The target is the bacterial nitrogen regulatory protein P-II.

Target sequence: MFLIQAIIRPEKMAEVTDALAEADIQALTKVPVIGRGRQSGLKVGDICYKELPKEMIMTVVEDYMKDDAVQTIIKTARVGEGNRGDGRVFVIPVAESYNIRTGEQDDE

Starting nanobody (VHH) binder: QVQLVESGGGSVQAGGSLRLSCAASGSTSSVKTYGWFRQAPGKEREGVAALLAAILYTYYADSVKGRFTVSLDNAKNTVYLQMNSLKPEDTALYYCAAALGALRNKFSASDYDYWGQGTQVTVSA

The two are predicted to dock like this:
């Protein structure tokens, strides 16, 4: 099983979460974050904002859904055919997962 | 219910090209994945390509990667398989398939809900 962490543009959040639901990935957590990318940041007059608001999505998927989840996020989070600042998706193996209500460990 | 009708099969010499069509009708808005399968005589049916209908993302078996391209025309509800650089080992009966749910294995025939009748592709040396 994999944890998918996606850092995306805040204005893309609704489109991404709707597409994930259509792909049968409904359980997710949203985390507001502040990010600094490789670009110079945002200039407003003489002030350069090097850190910009982003949103992080966290969802845990079974192995067979990993590629579908990643491609769904990429296709829906990008501006046009892709632009700097569109974000990044991390795929992280999950060693163990536990249900807090029951204390039981999830299979895979 | 989804109905699938394949067409475009035929005979071609090695190195040639063919384009298969799969006309989908019925509840096509419920289809999540389209797949192309093939079965050569004496062999089991094998998956060759798949397409996620919502985002048009494609998957290919290693044996056809770089030679075959799957696409969907939403206006016609038609899935295409463009087959280039054909080899004699590509000779098979080709099937279009549709799945209404997420697939555990996109190349596993048992995971698909609806099937066409098939169209024959013959590649001569």
């Amino acid at each position: 099983m994999f944890l998918i962490q996606a850092i995306i543009r805040p204005e893309k959040m609704a489109e991404v979460t709707d597409a994930l639901a259509e792909a049968d990935i409904q359980a997710l957590t949203k985390v507001p974050v502040i990010g600094r990318g490789r670009q110079s940041g945002l200039k407003v007059g003489d002030i350069c904002y090097k850190e910009l608001p982003k949103e992080m999505i966290m969802t845990v998927v079974e192995d067979y859904m990993k590629d579908d989840a990643v491609q769904t996020i990429i296709k829906t989070a990008r501006v046009g055919e892709g632009n700097r600042g569109d974000g990044r998706v991390f795929v992280i193996p999950v060693a163990e997962s536990y249900n807090i209500r029951t204390g039981e460990q999830d299979d895979e | 219910q989804v109905q699938l009708v394949e067409s475009g099969g035929g005979s071609v010499q090695a190195g040639g090209s063919l384009r298969l069509s799969c006309a989908a009708s019925g509840s096509t808005s419920s289809v999540k994945t389209y797949g192309w399968f093939r079965q050569a005589p004496g062999k089991e049916r094998e998956g060759v390509a798949a397409l996620l209908a919502a985002i048009l993302y494609t998957y290919y078996a290693d044996s056809v990667k770089g030679r075959f391209t799957v696409s969907l025309d939403n206006a016609k509800n038609t899935v295409y398989l463009q087959m280039n650089s054909l080899k004699p080992e590509d000779t098979a009966l080709y099937y279009c398939a549709a799945a209404l749910g997420a697939l555990r294995n996109k190349f596993s025939a048992s995971d698909y809900d609806y099937w066409g009748q098939g169209t024959q592709v013959t590649v001569s040396a």

All structures and outcomes here are model predictions, not experimental measurements.

## Design 1: position 55

The starting nanobody, the first parent, was mutated from I to S at position 55 in CDR2. I55 had rested against target Q71, T72 and K75. Predicted binding was reduced. The variant could not be placed reliably on the target, perhaps because serine offered too little nonpolar surface to this helix.

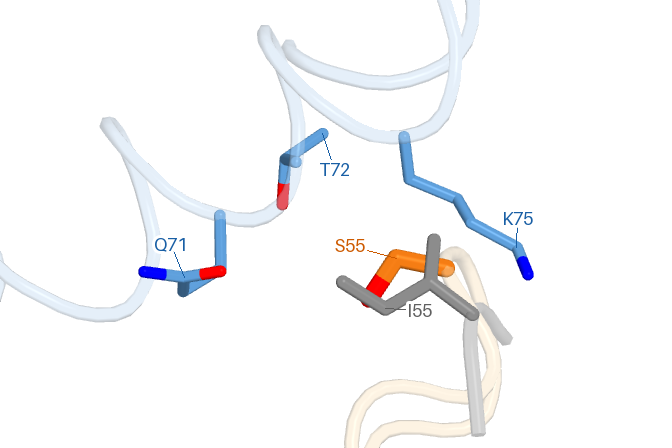
I to S at position 55 near target Q71, T72 and K75, with the old side chain gray, the new one orange and target residues blue. Each close-up shows one of several predicted models, with close polar atoms joined by dashes; the discussion ignores those that don't recur across predictions.

## Design 2: positions 55 and 102

I to M at position 55 was paired with A to Q at position 102 in CDR3. I55 had touched target Q71, T72 and K75, and A102 target M65. The result was a predicted loss. No dependable structure emerged to show which mutation mattered.

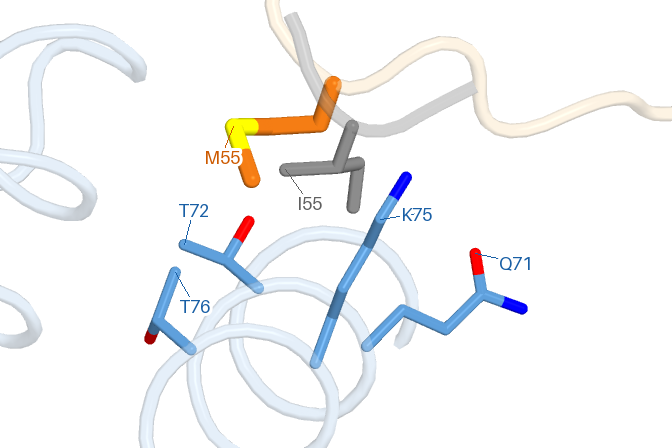
I to M at position 55 beside target Q71, T72, K75 and T76.

## Design 3: positions 57, 59 and 103

The mutations were Y to F at position 57, Y to E at position 59 and L to M at position 103. Y57 had touched target Q71, Y59 had contacted target D67 and hydrogen-bonded to D68, and L103 had grazed target Y64. The design came out behind in the prediction. Its placement was uncertain, though glutamate may have been repelled by those aspartates.

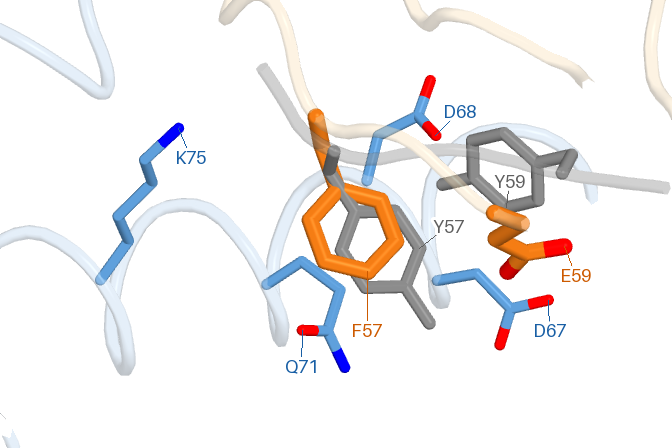
Y to F at position 57 and Y to E at position 59 near target D67, D68, Q71 and K75.

## Design 4: position 59

Y to R at position 59 replaced the ring beside target D67 and D68. This was predicted to weaken binding, and no reliable arrangement was found. Complementary charge apparently could not substitute for tyrosine's packing and hydrogen bond.

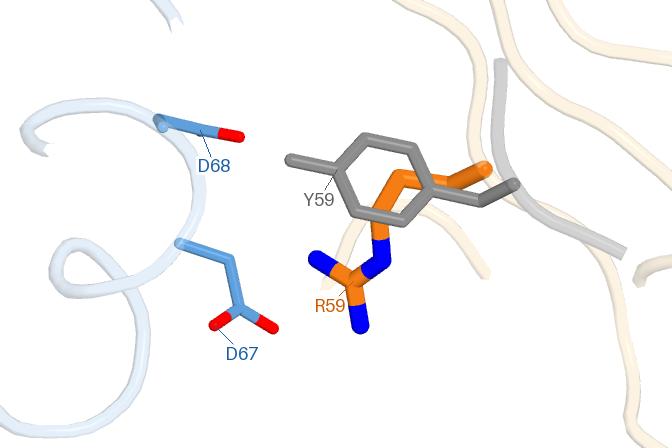
Y to R at position 59 beside target D67 and D68.

## Design 5: positions 52, 57 and 103

This design combined L to Y at position 52, Y to T at position 57 and L to M at position 103. The old residues had met target D68, Q71 and, faintly, Y64, respectively. Predicted binding was reduced. Without a trustworthy structure, crowding at 52 and loss of the ring at 57 remained only possible causes.

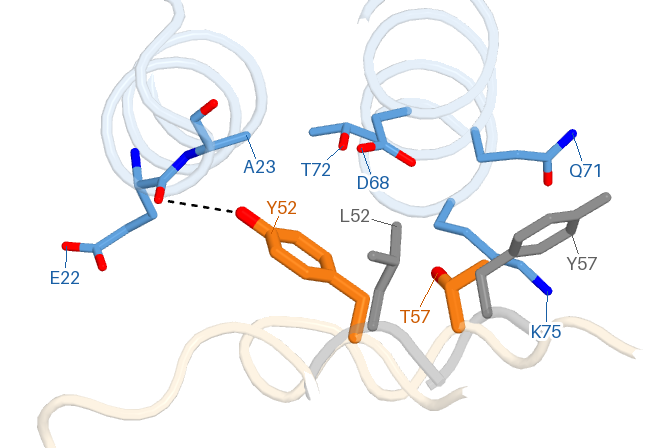
L to Y at position 52 and Y to T at position 57 near target residues including D68 and Q71.

## Design 6: positions 57 and 103

Y to S at position 57 and L to V at position 103 shortened side chains that had leaned on target Q71 and brushed target Y64. A predicted loss followed. The binding geometry was unresolved, but serine may have covered the helix less well than a ring.

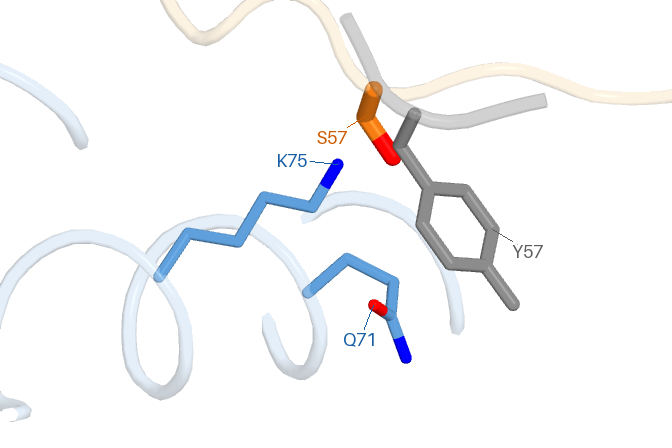
Y to S at position 57 near target Q71 and K75.

## Design 7: positions 54 and 55

The starting nanobody next received A to V at position 54 and I to V at position 55. A54 had made no consistent contact, whereas I55 had touched target Q71, T72 and K75. The pair gave a large predicted gain and became the parent.

V54 reached target A19 and E22, while V55 kept T72 and K75 but lost Q71. Added packing against a second helix plausibly helped, although neither mutation was tested alone.

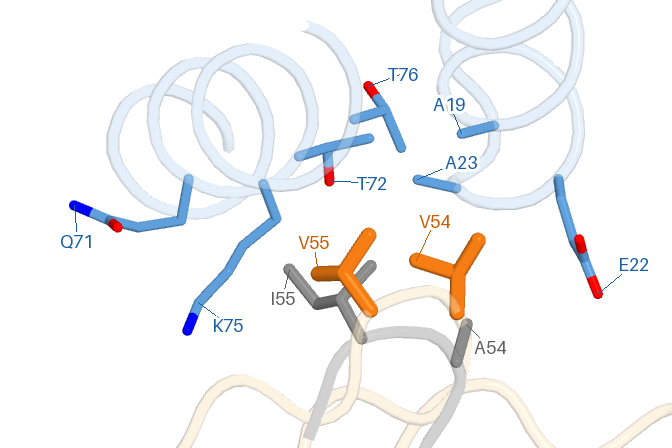
A to V at position 54 and I to V at position 55 near target residues including A19, E22, T72 and K75.

## Design 8: position 57

Y to F at position 57 removed the hydroxyl from the ring lying against target Q71. Predicted binding was essentially unchanged, and the parent was kept. F57 preserved the contact, suggesting that the hydroxyl contributed little.

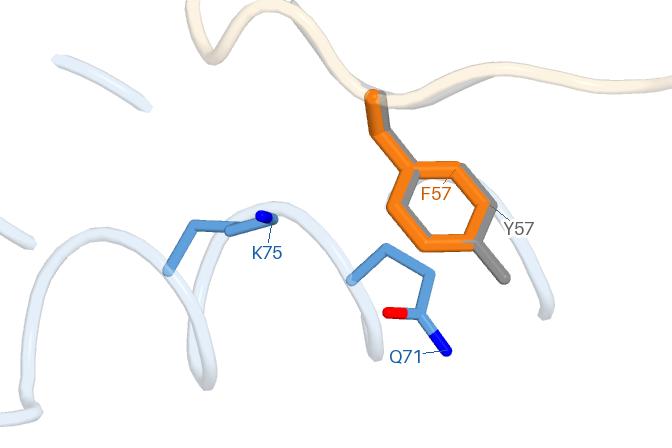
Y to F at position 57 beside target Q71 and K75.

## Design 9: position 54

V to L at position 54 lengthened the side chain touching target A19 and E22. The variant came out behind in the prediction. L54 met the same residues, so the contacts alone did not explain the loss. Valine's compact shape may have fitted better.

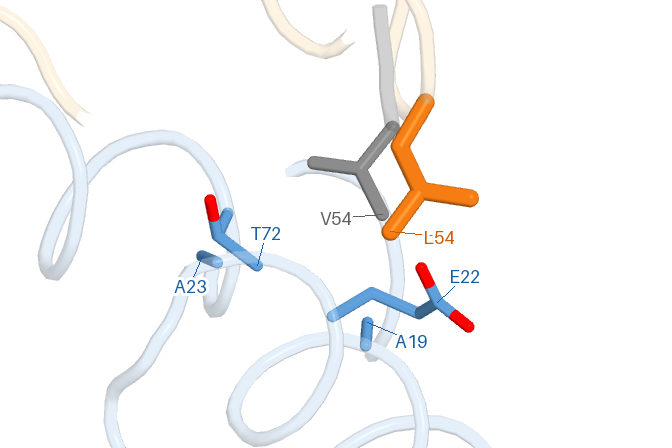
V to L at position 54 near target A19, E22, A23 and T72.

## Design 10: positions 55, 59 and 104

V to Q at position 55 came with Y to A at position 59 and R to Y at position 104. V55 had contacted target T72 and K75, Y59 target D67 and D68, and R104 target Y64. Predicted binding was greatly reduced. No credible complex emerged, possibly because several contact points were disturbed at once.

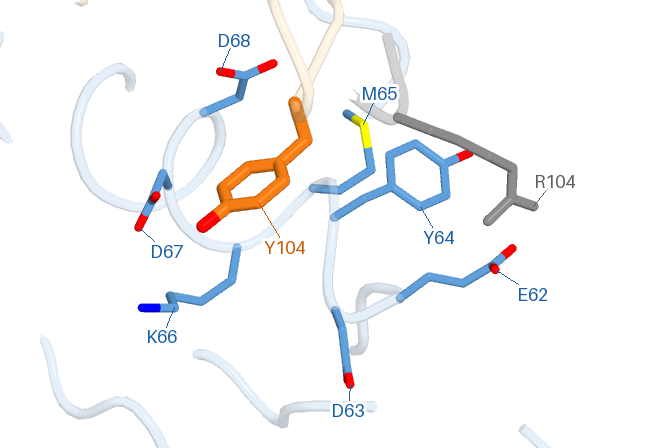
R to Y at position 104, overlaid on the parent's modelled position, near target E62 through D68.

## Design 11: position 33

T to Y at position 33 enlarged a CDR1 residue that had lacked any lasting target contact. Predicted binding improved, making this the parent.

Y33 lay against target D68 and hydrogen-bonded to it, and the backbone of binder A102 gained a hydrogen bond to target D24. The benefit could have come from the direct contact, an adjustment of CDR3, or both.

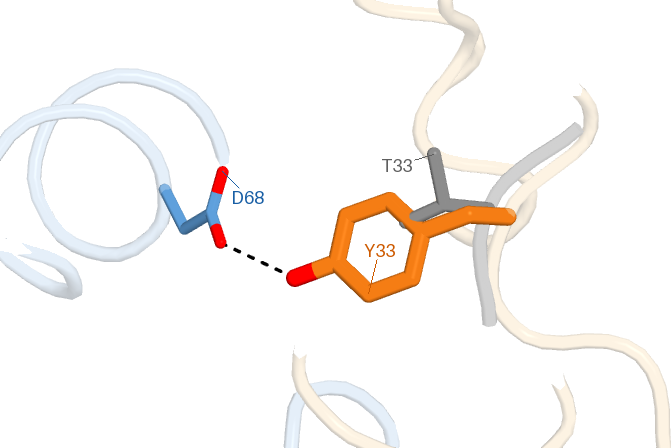
T to Y at position 33 beside target D68.

## Design 12: positions 33, 58 and 111

The mutations were Y to F at position 33, T to P at position 58 and D to E at position 111. Of the old residues, only Y33 had steadily engaged the target, at D68. The design came out ahead in the prediction, and all three mutations were carried forward.

F33 lost the hydrogen bond and only skimmed target D68, while P58 and E111 made no consistent contact. The contacts did not explain the gain. Proline may have stiffened CDR2, but its effect was not isolated.

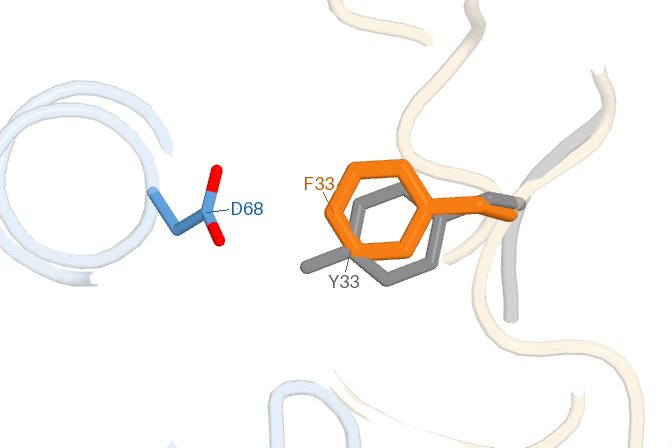
Y to F at position 33 beside target D68.

## Design 13: positions 57 and 104

Y to V at position 57 and R to M at position 104 replaced residues touching target Q71 and Y64, respectively. The predicted loss was large. V57 touched target Q71 and K75 and M104 kept Y64, but binder Y59 lost its packing against target D67. The ring at 57 may have helped to position Y59.

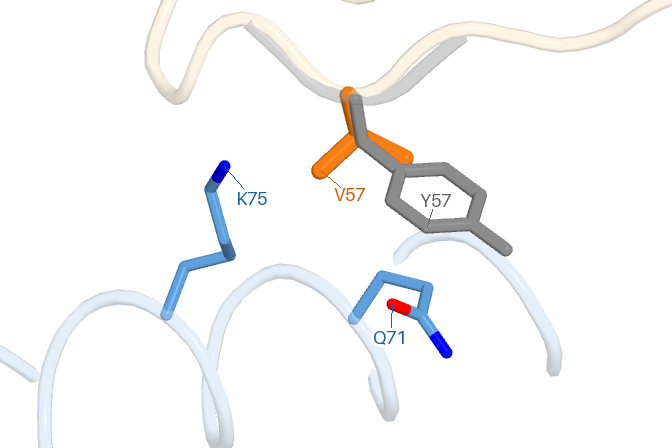
Y to V at position 57 near target Q71 and K75.

## Design 14: positions 57 and 104 again

The same partners of target Q71 and Y64 were changed by Y to D at position 57 and R to K at position 104. This was predicted to weaken binding sharply.

Both contacts survived, and D57 added a salt bridge to target K75. However, binder Y59 lost its packing against target D67 and its hydrogen bond to the D68 backbone. Surface salt bridges compete with water, so this one may have repaid little of that cost.

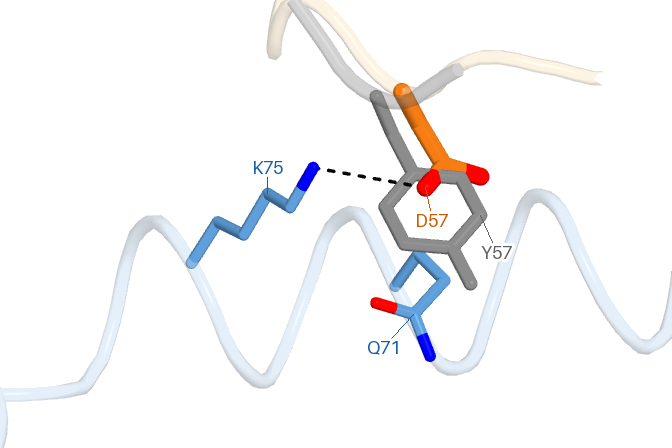
Y to D at position 57 near target Q71 and K75.

## Design 15: position 55

V to L at position 55 altered the residue seated against target T72 and K75. Predicted binding was greatly reduced, and the nanobody's placement became uncertain. Like serine, methionine and glutamine, leucine lacks the branch at the beta carbon shared by valine and isoleucine, so this site may favor that shape.

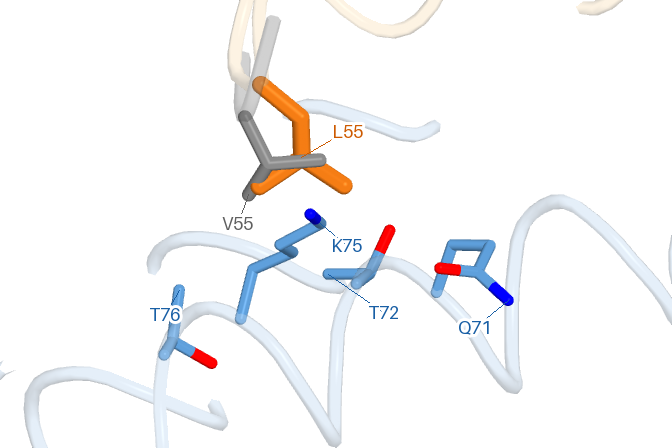
V to L at position 55 near target Q71, T72, K75 and T76.

## Design 16: positions 57 and 103

Y to F at position 57 accompanied L to Y at position 103. Y57 had rested on target Q71, and L103 had just reached target Y64. The design fell far behind in the prediction. Both contacts persisted, offering no explanation. Since F57 alone had been neutral in an earlier parent, the bulkier Y103 was the likelier cause.

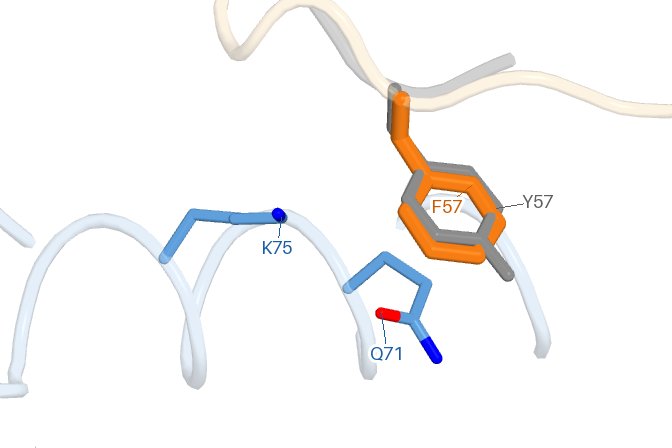
Y to F at position 57 beside target Q71 and K75.

## Design 17: position 52

L to V at position 52 shortened a side chain lying against target D68. A large predicted loss resulted. V52 hardly reached D68, although binder F33 now packed against it and binder Y57 against target K75. These additions apparently could not replace leucine's reach.

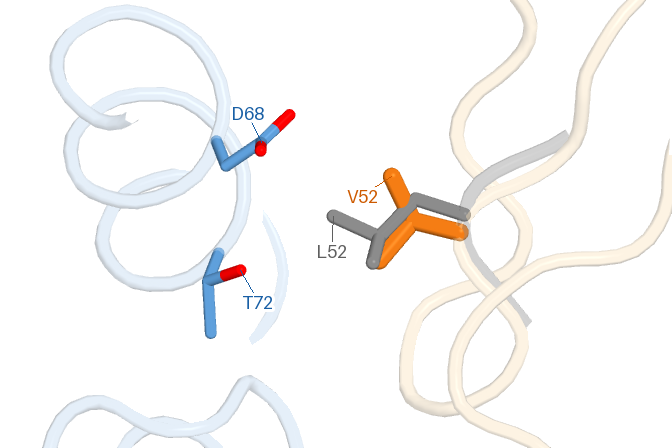
L to V at position 52 near target D68 and T72.

## What the predictions favor

Design 12 was the best overall, with a large predicted gain over the start. It carried V54, V55, F33, P58 and E111.

Final sequence: QVQLVESGGGSVQAGGSLRLSCAASGSTSSVKFYGWFRQAPGKEREGVAALLAVVLYPYYADSVKGRFTVSLDNAKNTVYLQMNSLKPEDTALYYCAAALGALRNKFSASEYDYWGQGTQVTVSA

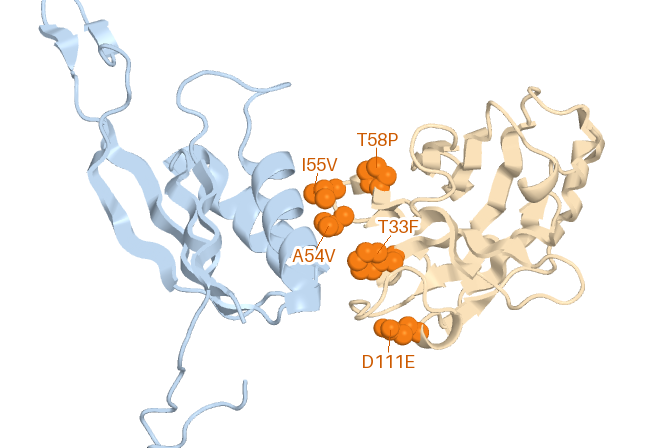
The final complex, with the target pale blue, the binder pale orange and side chains that differ from the start as orange spheres.

The predictions favor close nonpolar packing by CDR2 against the target's helices: valine at 54 against target A19 and E22, valine at 55 against target T72 and K75, and leucine at 52 reaching target D68. They also favor an aromatic ring at 57 on target Q71 and tyrosine at 59 beside target D67 and D68. Both aromatic residues tried at 33 appeared in improved designs.

Around this core, binder K32 and K106 formed modelled salt bridges with target E22 and D68, respectively. Binder A102 met target D24 and M65, and R104 lay against target Y64, though none of these four was varied alone.

The predictions argue against leucine at 54 or 55, a shorter residue at 52 and charge at 59. With less certainty, because the mutations came in combinations, they also disfavor removing the ring at 57 or adding one at 103.